# A minibinder on a SUKH-4 immunity protein

The surface this binder covers is made mostly of loops and helices, with aromatic side chains lying among charged ones. It belongs to the SUKH-4 immunity protein of a Streptomycetaceae toxin-antitoxin system.

Target sequence: MARVTPEMFDSVFAADQLVRIPGESVPVRITHGPSREYFTGTGFPLVRNWLYRSPVDEPSGEFSDLGTLRPELDEFIDIPGGAKEWLLVGRLGPDLLMLDGASGRVHAILNGSDEITPAHESLQELGFFLYVMQRERALFYGPYEDTDRSEDVRGAIDQVREELAAAGPDAFTAPGGSWPRLLREFKDEWVEYAPAGGGQHAGTSYPGEHGWWVPPHPA

Starting binder, 68 residues: MRILPMLMMRIILAVMEEMGILEEKAKKYFREFIKENDGPKPEKELSDEEIDEFIEAFREFVKEKEAE

This is the structural model for those sequences.
């Protein structure tokens, strides 16, 4: 079972992109020792404009519980016993990541469907996934000038999916789960850049010296 | 050239959360927004500040569309 280490995180994140919090700042409801060690020792990412939103950036407050975040949820679905006490440990894309503080298991609350799915057996596994995504960030952020490379990128994303599935198979048990969906969207969904139509408001109506960046149409 | 899906995801999420609109609607608005924009392609990854500026511009676009 792959588990993130501080050395892994340090190899792919800058010092100001990792947060470690004092033990007294970790909610007392998190009694799972390895989970507490993740927050205090291993650290966790704090990266702007990324797929994972850190719980320290949550507007409703750090480590809000599910009962506070979604008080109406049990009107739509049957929730597991104790789930209202689970604590927010981040967002993955549009989905909530909720920690069972006693077991250390991480669950995803899927945006839209409100389905609760397994996500990770531990925060160390979540951290490994985030490590891999940051290690491979060029697949997801780089401008690709050459359309001949699109199949290479798709294949590389498939390799990332295989590595993650081997490390944390629970994340992939639900086909609509957070990780399968994100990886599929990164592989198959893209925004076509329309040919320039000469529209003045496009080049002049939004901030930035050179206008905003948009990938071109595929050949 | 392939799209930058992380950029798309970041921009869409910011608007979904702030304005409480559904993801499919936010994706539709984003596609409309980029069709109306015409600018040079940057040679490298956008900075966080440039992404924040995109988010502000898209937010204003969505506010206009929701007001129609």
């Amino acid at each position: 079972m792959a588990r993130v280490t501080p050395e892994m995180f340090d190899s792919v994140f800058a010092a100001d992109q990792l947060v470690r919090i004092p033990g007294e700042s970790v909610p007392v409801r998190i009694t799972h020792g390895p989970s507490r060690e993740y927050f205090t020792g291993t650290g966790f990412p704090l990266v702007r404009n990324w797929l994972y939103r850190s719980p320290v950036d949550e507007p409703s407050g750090e480590f809000s519980d599910l009962g506070t975040l979604r008080p109406e949820l049990d009107e739509f679905i049957d929730i597991p016993g104790g789930a209202k006490e689970w604590l927010l440990v981040g967002r993955l894309g549009p989905d909530l990541l909720m920690l069972d503080g006693a077991s250390g298991r991480v669950h995803a609350i899927l945006n839209g469907s409100d389905e609760i799915t397994p996500a990770h057996e531990s925060l160390q596994e979540l951290g490994f996934f985030l490590y891999v995504m940051q290690r491979e960030r060029a697949l997801f952020y780089g401008p690709y000038e050459d359309t001949d490379r699109s199949e290479d990128v798709r294949g590389a994303i498939d390799q990332v999916r295989e590595e993650l599935a081997a490390a944390g198979p629970d994340a992939f048990t639900a086909p609509g789960g957070s990780w399968p969906r994100l990886l599929r969207e990164f592989k198959d969904e893209w925004v076509e850049y329309a040919p320039a139509g000469g529209g003045q408001h496009a080049g002049t109506s939004y901030p930035g010296e050179h206008g905003w960046w948009v990938p071109p149409h595929p050949a | 050239m392939r799209i930058l899906p992380m950029l798309m995801m970041r921009i869409i999420l910011a608007v979904m959360e702030e304005m409480g609109i559904l993801e499919e609607k936010a994706k539709k608005y984003f596609r409309e927004f980029i069709k109306e924009n015409d600018g040079p392609k940057p040679e490298k990854e956008l900075s966080d500040e440039e992404i924040d500026e995109f988010i502000e511009a898209f937010r204003e676009f969505v506010k206009e569309k929701e007001a129609e």

Every structure and binding outcome here is computed rather than measured. Each trial mutates the incumbent, the best binder so far, and its mutations carry forward only if the variant ranks higher.

## The binder's first residues and charged contacts

Can I order arginine 2 to asparagine, lysine 27 to isoleucine and aspartate 52 to serine without worrying about losing binding? No, predicted binding drops. Binder Lys27 pairs with target Glu185 and Glu189, Asp52 with target Arg48, and Arg2 rests against target Tyr144. Losing those salt bridges may matter, but the variant cannot be placed reliably.

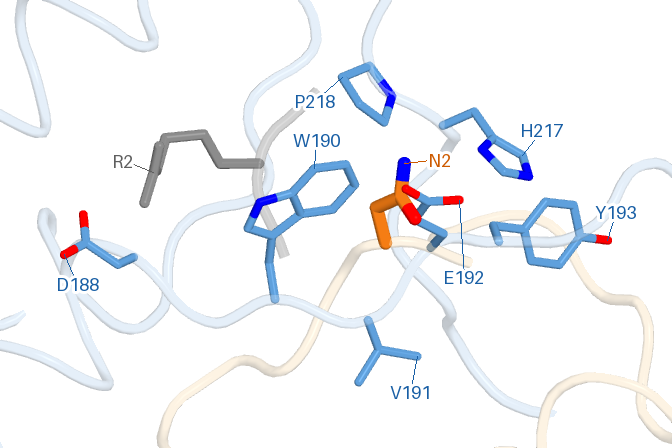
Arginine 2 to asparagine, overlaid on the earlier pose near target Trp190 and Glu192, with the old side chain gray, the new orange and target residues blue. These views use one predicted model apiece and draw its polar contacts as dashes; the description keeps to bonds found in a majority of the models.

Suppose we introduce methionine 1 to valine and glutamate 49 to tyrosine: what happens? Binding is predicted to weaken. Binder Met1 touches target Pro216, while Glu49 has no lasting partner. With the new pose uncertain, the contacts offer no explanation.

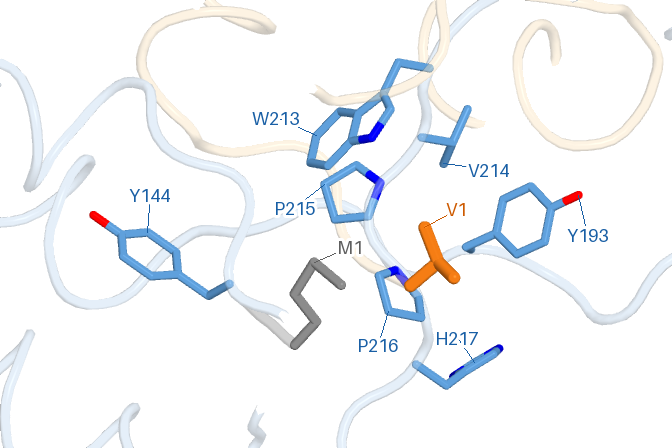
Methionine 1 to valine, overlaid on the earlier pose near target Pro215 and Pro216.

Does glutamate 17 to isoleucine improve binding? No, it worsens the prediction and leaves the pose unsettled. Glu17, in the binder's first helix, forms a salt bridge with target Arg53 that isoleucine cannot make. As this is the only mutation, that charge pair probably matters.

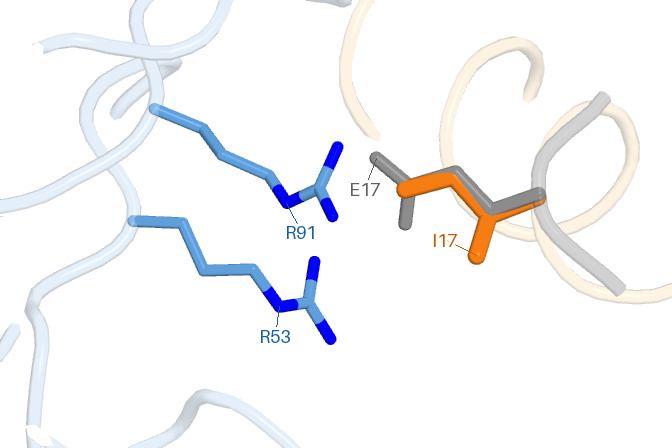
Glutamate 17 to isoleucine, with target Arg53 and Arg91.

Is the variant with glycine 39 to leucine and aspartate 48 to leucine a poorer binder than the incumbent? Yes, as modelled. Leucine cannot reproduce binder Asp48's hydrogen bond to target Asn49, and replacing glycine may strain the binder's loop. No dependable pose emerges to support either idea.

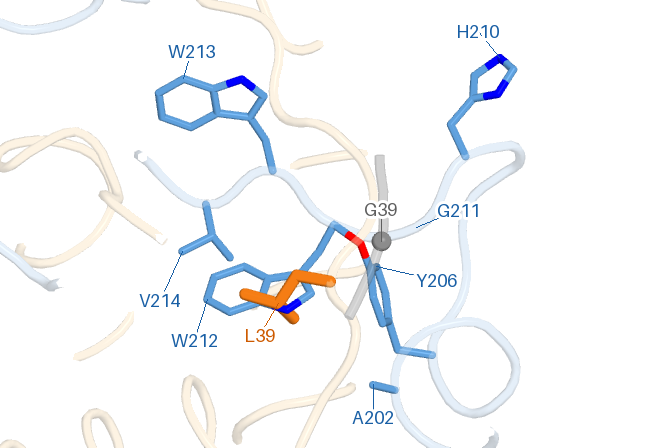
Glycine 39 to leucine, overlaid on the earlier pose near target Trp212 and Trp213.

How would you describe the impact of glutamate 23 to aspartate with phenylalanine 54 to leucine? Negative, by prediction. Binder Glu23 pairs with target Arg181, and Phe54 lies against target Trp213. Both side chains shrink, but the variant's placement is doubtful and neither mutation can be singled out.

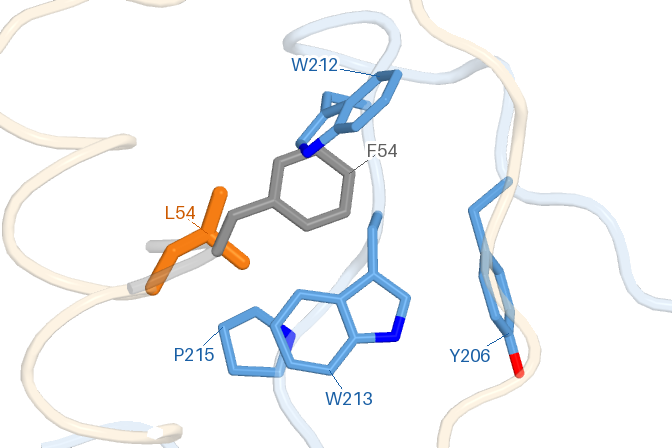
Phenylalanine 54 to leucine, with target Trp212 and Trp213.

## The binder's central loop and surrounding helices

Can I safely order proline 40 to isoleucine? Yes, predicted binding holds steady. In the binder's loop, Pro40 only grazes target Trp212, whereas Ile40 settles against target Trp213 in a shifted pose. The new contact brings no clear gain, so the incumbent stays.

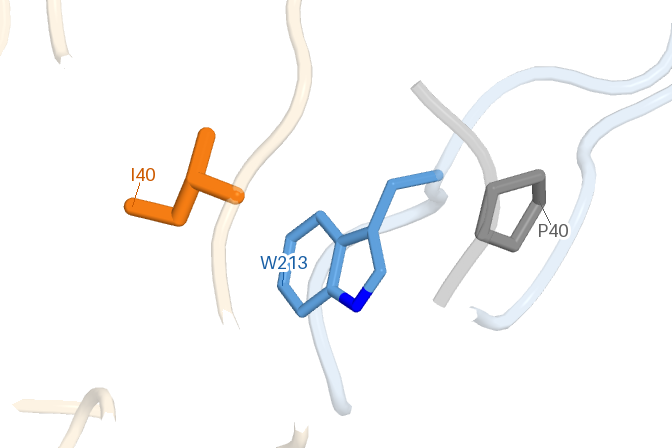
Proline 40 to isoleucine near target Trp213, with the old binder overlaid on the new pose.

What would happen with glutamate 23 to arginine, glutamate 36 to glutamine and glutamate 53 to aspartate? We would expect weaker binding. Binder Arg23 might repel target Arg181, which Glu23 attracts. Binder Glu36 makes a backbone hydrogen bond to target His201, and Glu53 has no regular contact. Without a trustworthy new pose, the cause remains open.

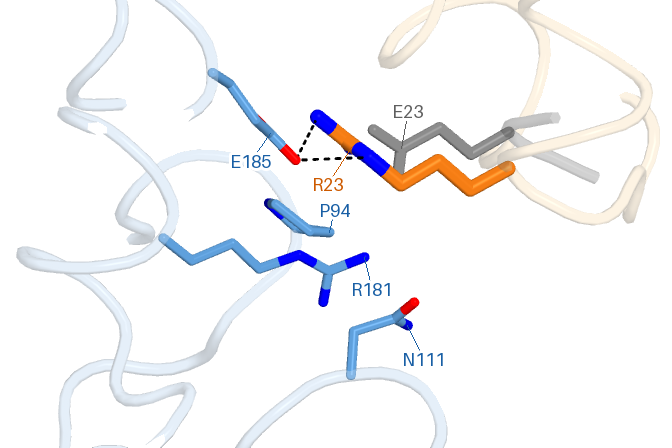
Glutamate 23 to arginine, with target Arg181 and Glu185.

Does arginine 10 to alanine with proline 40 to isoleucine improve binding? Yes, it is predicted to, and both mutations enter the incumbent. Binder Ala10 touches target Asn49 as arginine does, and Ile40 again meets target Trp213. The pose shifts, bringing binder Glu23 against target Pro94 and into a hydrogen bond with target Asn111. Since Ile40 alone is neutral, Ala10 makes the difference, perhaps in concert with it. Its small size may let the first helix seat better.

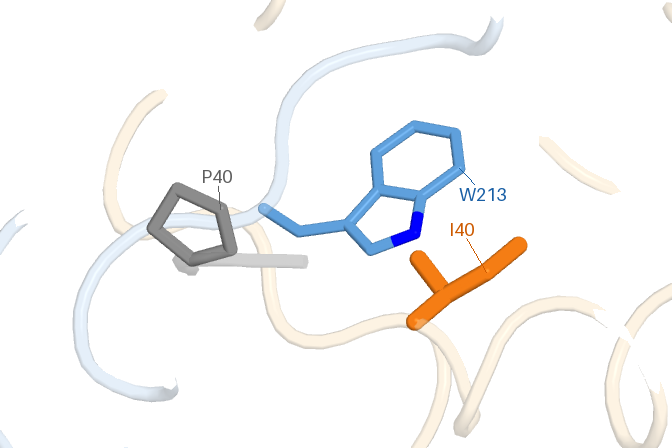
Proline 40 to isoleucine beside target Trp213, with the old binder superimposed on the new pose.

Is the variant with phenylalanine 30 to arginine, glutamate 43 to glutamine and phenylalanine 54 to methionine a poorer binder? No, it is modelled as equivalent, and the incumbent stays. Binder position 30 trades a faint contact with target Tyr193 for a salt bridge to Glu189, position 43 moves from target Trp212 to Pro207, and position 54 stays on target Trp213. Losses elsewhere, including binder Asp48's hydrogen bond to target Asn49, may offset the new bridge.

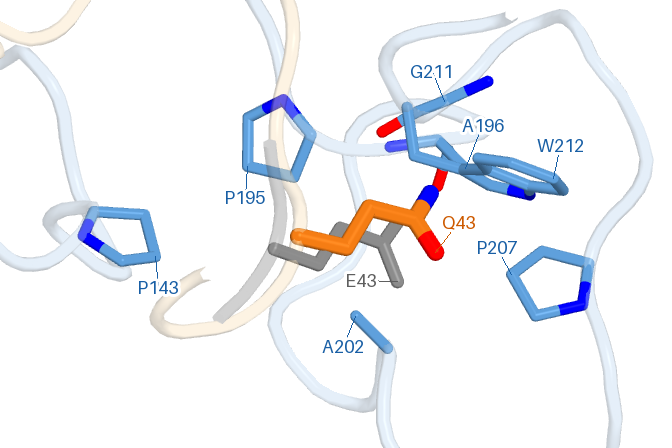
Glutamate 43 to glutamine, with target Pro207 and Trp212.

What is the impact of lysine 44 to methionine with aspartate 48 to glutamine? Strongly negative, in the prediction. Binder Lys44 only brushes target Pro143 and Trp212, while Asp48 engages target Arg48 and Asn49. The variant has no reliable pose. Both trials replacing Asp48 fare worse, suggesting that a short acid suits this spot, though neither isolates it.

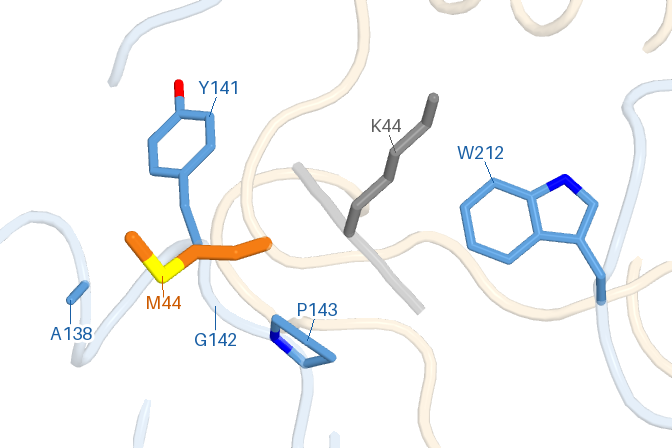
Lysine 44 to methionine, overlaid on the earlier pose near target Pro143 and Trp212.

## Around target Pro94, Glu185 and Phe186

Can I order glutamate 23 to tyrosine without risking binding? Yes, predicted binding improves greatly, and Tyr23 joins the incumbent. In the binder's second helix, Glu23 pairs with target Arg181 but also sits near the like charge of target Glu185. Tyrosine gives up the salt bridge, keeps contact with target Pro94 and Asn111, and both packs against and hydrogen bonds to Glu185 as the pose shifts. Turning repulsion into a hydrogen bond plausibly explains the gain.

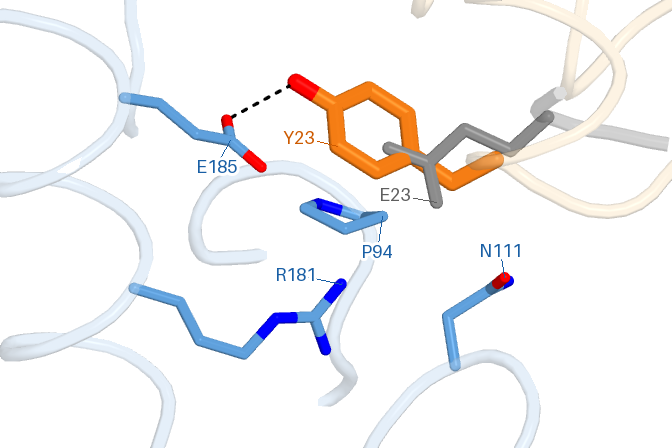
Glutamate 23 to tyrosine, with target Pro94, Asn111, Arg181 and Glu185.

Suppose we introduce methionine 6 to valine and asparagine 37 to lysine: what follows? Computed binding weakens sharply. Binder Met6 reaches target Trp50, Leu51, Phe140, Tyr141 and Phe186, with a backbone hydrogen bond to Phe140. In a shifted pose, valine keeps only Trp50 and Tyr141 and adds Trp212. Neither residue at binder position 37 holds a target contact, so the likelier cause is short, branched valine underfilling this hydrophobic site.

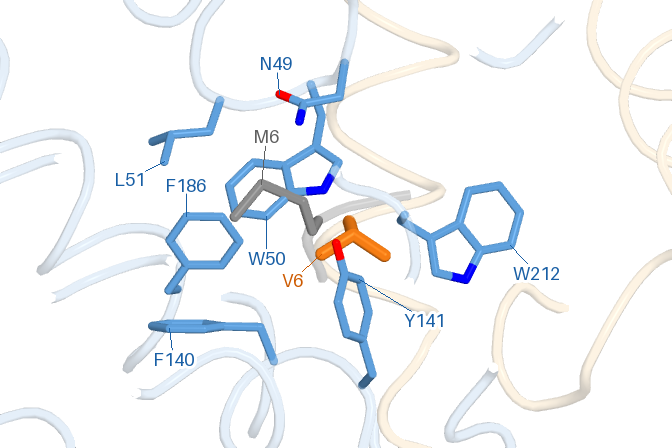
Methionine 6 to valine, with target Trp50, Leu51, Phe140, Tyr141 and Phe186.

Does combining tyrosine 23 to methionine, isoleucine 40 to valine and aspartate 52 to glutamine improve binding? No, predicted binding is far worse. Binder Met23 retains target Pro94 and Asn111 and adds Trp190, but loses Glu185. Target Arg48 loses its salt bridges to binder positions 52 and 48. These polar losses may outweigh binder Val40 touching target Trp213, which Ile40 does not in the current incumbent.

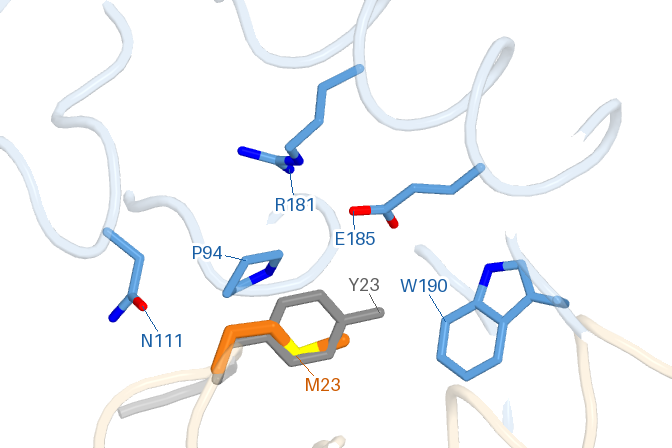
Tyrosine 23 to methionine, with target Pro94, Glu185 and Trp190.

Is the variant with leucine 13 to methionine, tyrosine 23 to phenylalanine and glutamate 45 to leucine a poorer binder? Yes, far poorer as modelled. Binder Phe23 lacks the hydroxyl to bond with target Glu185. As the pose shifts, binder position 13 exchanges target Arg53 and Pro94 for Leu51, and position 45 goes from skimming target His210 to resting on Tyr206 and Trp212. The missing hydrogen bond is again a suspect, but is not tested alone.

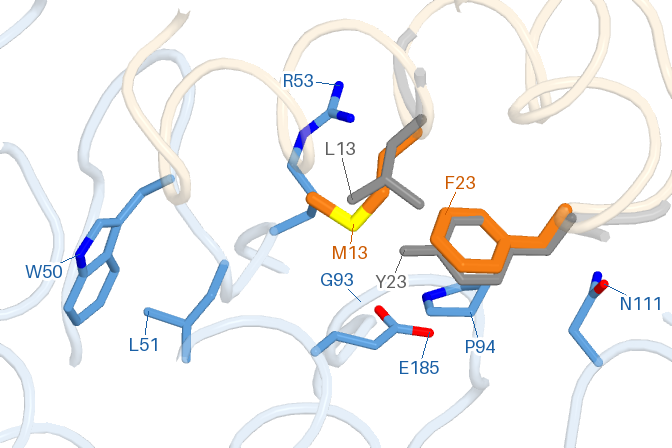
Tyrosine 23 to phenylalanine and leucine 13 to methionine, with target Leu51, Arg53, Pro94 and Glu185.

## Around target Tyr141, Tyr144 and Trp212

How would you describe the impact of leucine 7 to glutamine, phenylalanine 54 to leucine and alanine 57 to serine? Positive, by prediction, and all three carry forward. Binder position 7 moves from target Trp213 to Tyr141. Binder positions 54 and 57 previously lack stable contacts, but now Leu54 meets target Trp212 and Ser57 just reaches target Pro215. The shifted pose also pairs binder Glu45 with target Arg137. Leu54 appears in an earlier, weaker variant too, so the credit belongs to the combination.

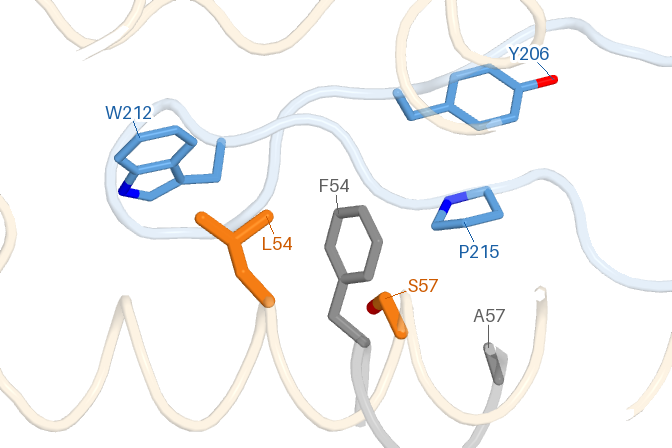
Phenylalanine 54 to leucine and alanine 57 to serine, with target Tyr206, Trp212 and Pro215.

Can I order arginine 2 to histidine with isoleucine 40 to tyrosine without losing binding? Yes, it is expected to hold steady, so the incumbent stays. Binder His2 loses arginine's contact with target Tyr144, while Tyr40 lies against target Trp212 and Trp213 just as isoleucine does. The larger ring finds no additional partner.

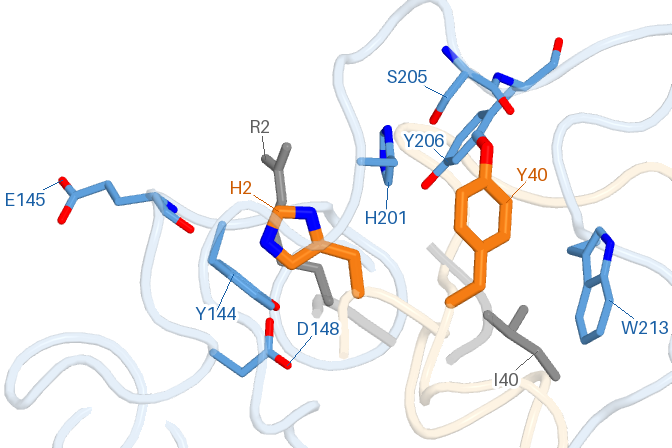
Isoleucine 40 to tyrosine and arginine 2 to histidine, with target Tyr144, Tyr206 and Trp213.

## The whole interface

The best design carries Gln7, Ala10, Tyr23, Ile40, Leu54 and Ser57. It ranks far above the start, with a confidently predicted interface.

Final sequence: MRILPMQMMAIILAVMEEMGILYEKAKKYFREFIKENDGIKPEKELSDEEIDELIESFREFVKEKEAE

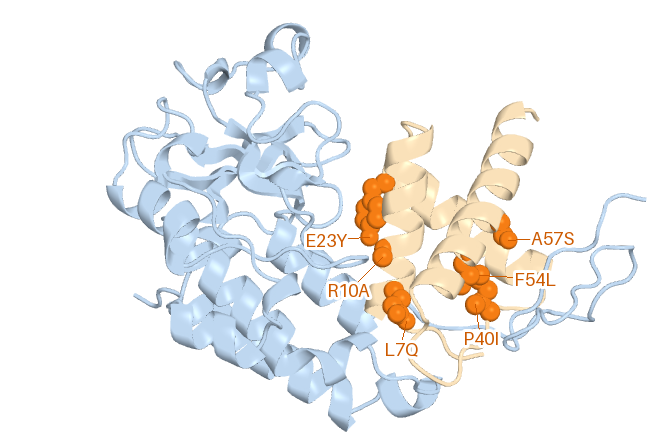
The final complex, with the target pale blue, the binder pale orange and side chains that differ from the start as orange spheres.

So what does this target want? The predictions favor a hydrophobic face on the binder's first helix: long, flexible Met6 among the target's aromatics, Met9 and Leu13 alongside, and a small residue at position 10. At binder position 23 they favor tyrosine, which can both cover target Pro94 and hydrogen bond to target Glu185. Binder Ile40 and Leu54 meet the patch formed by target Trp212 and Trp213, where some variety seems tolerated.

Around this core, the predictions favor complementary charges: binder Glu17 for target Arg53 and, less certainly, binder Lys27 for target Glu185 and Glu189, and binder Asp48 and Asp52 for target Arg48. They argue against removing those charges, shortening Met6 or giving up the Tyr23 hydroxyl, although most of these warnings come from trials with several mutations.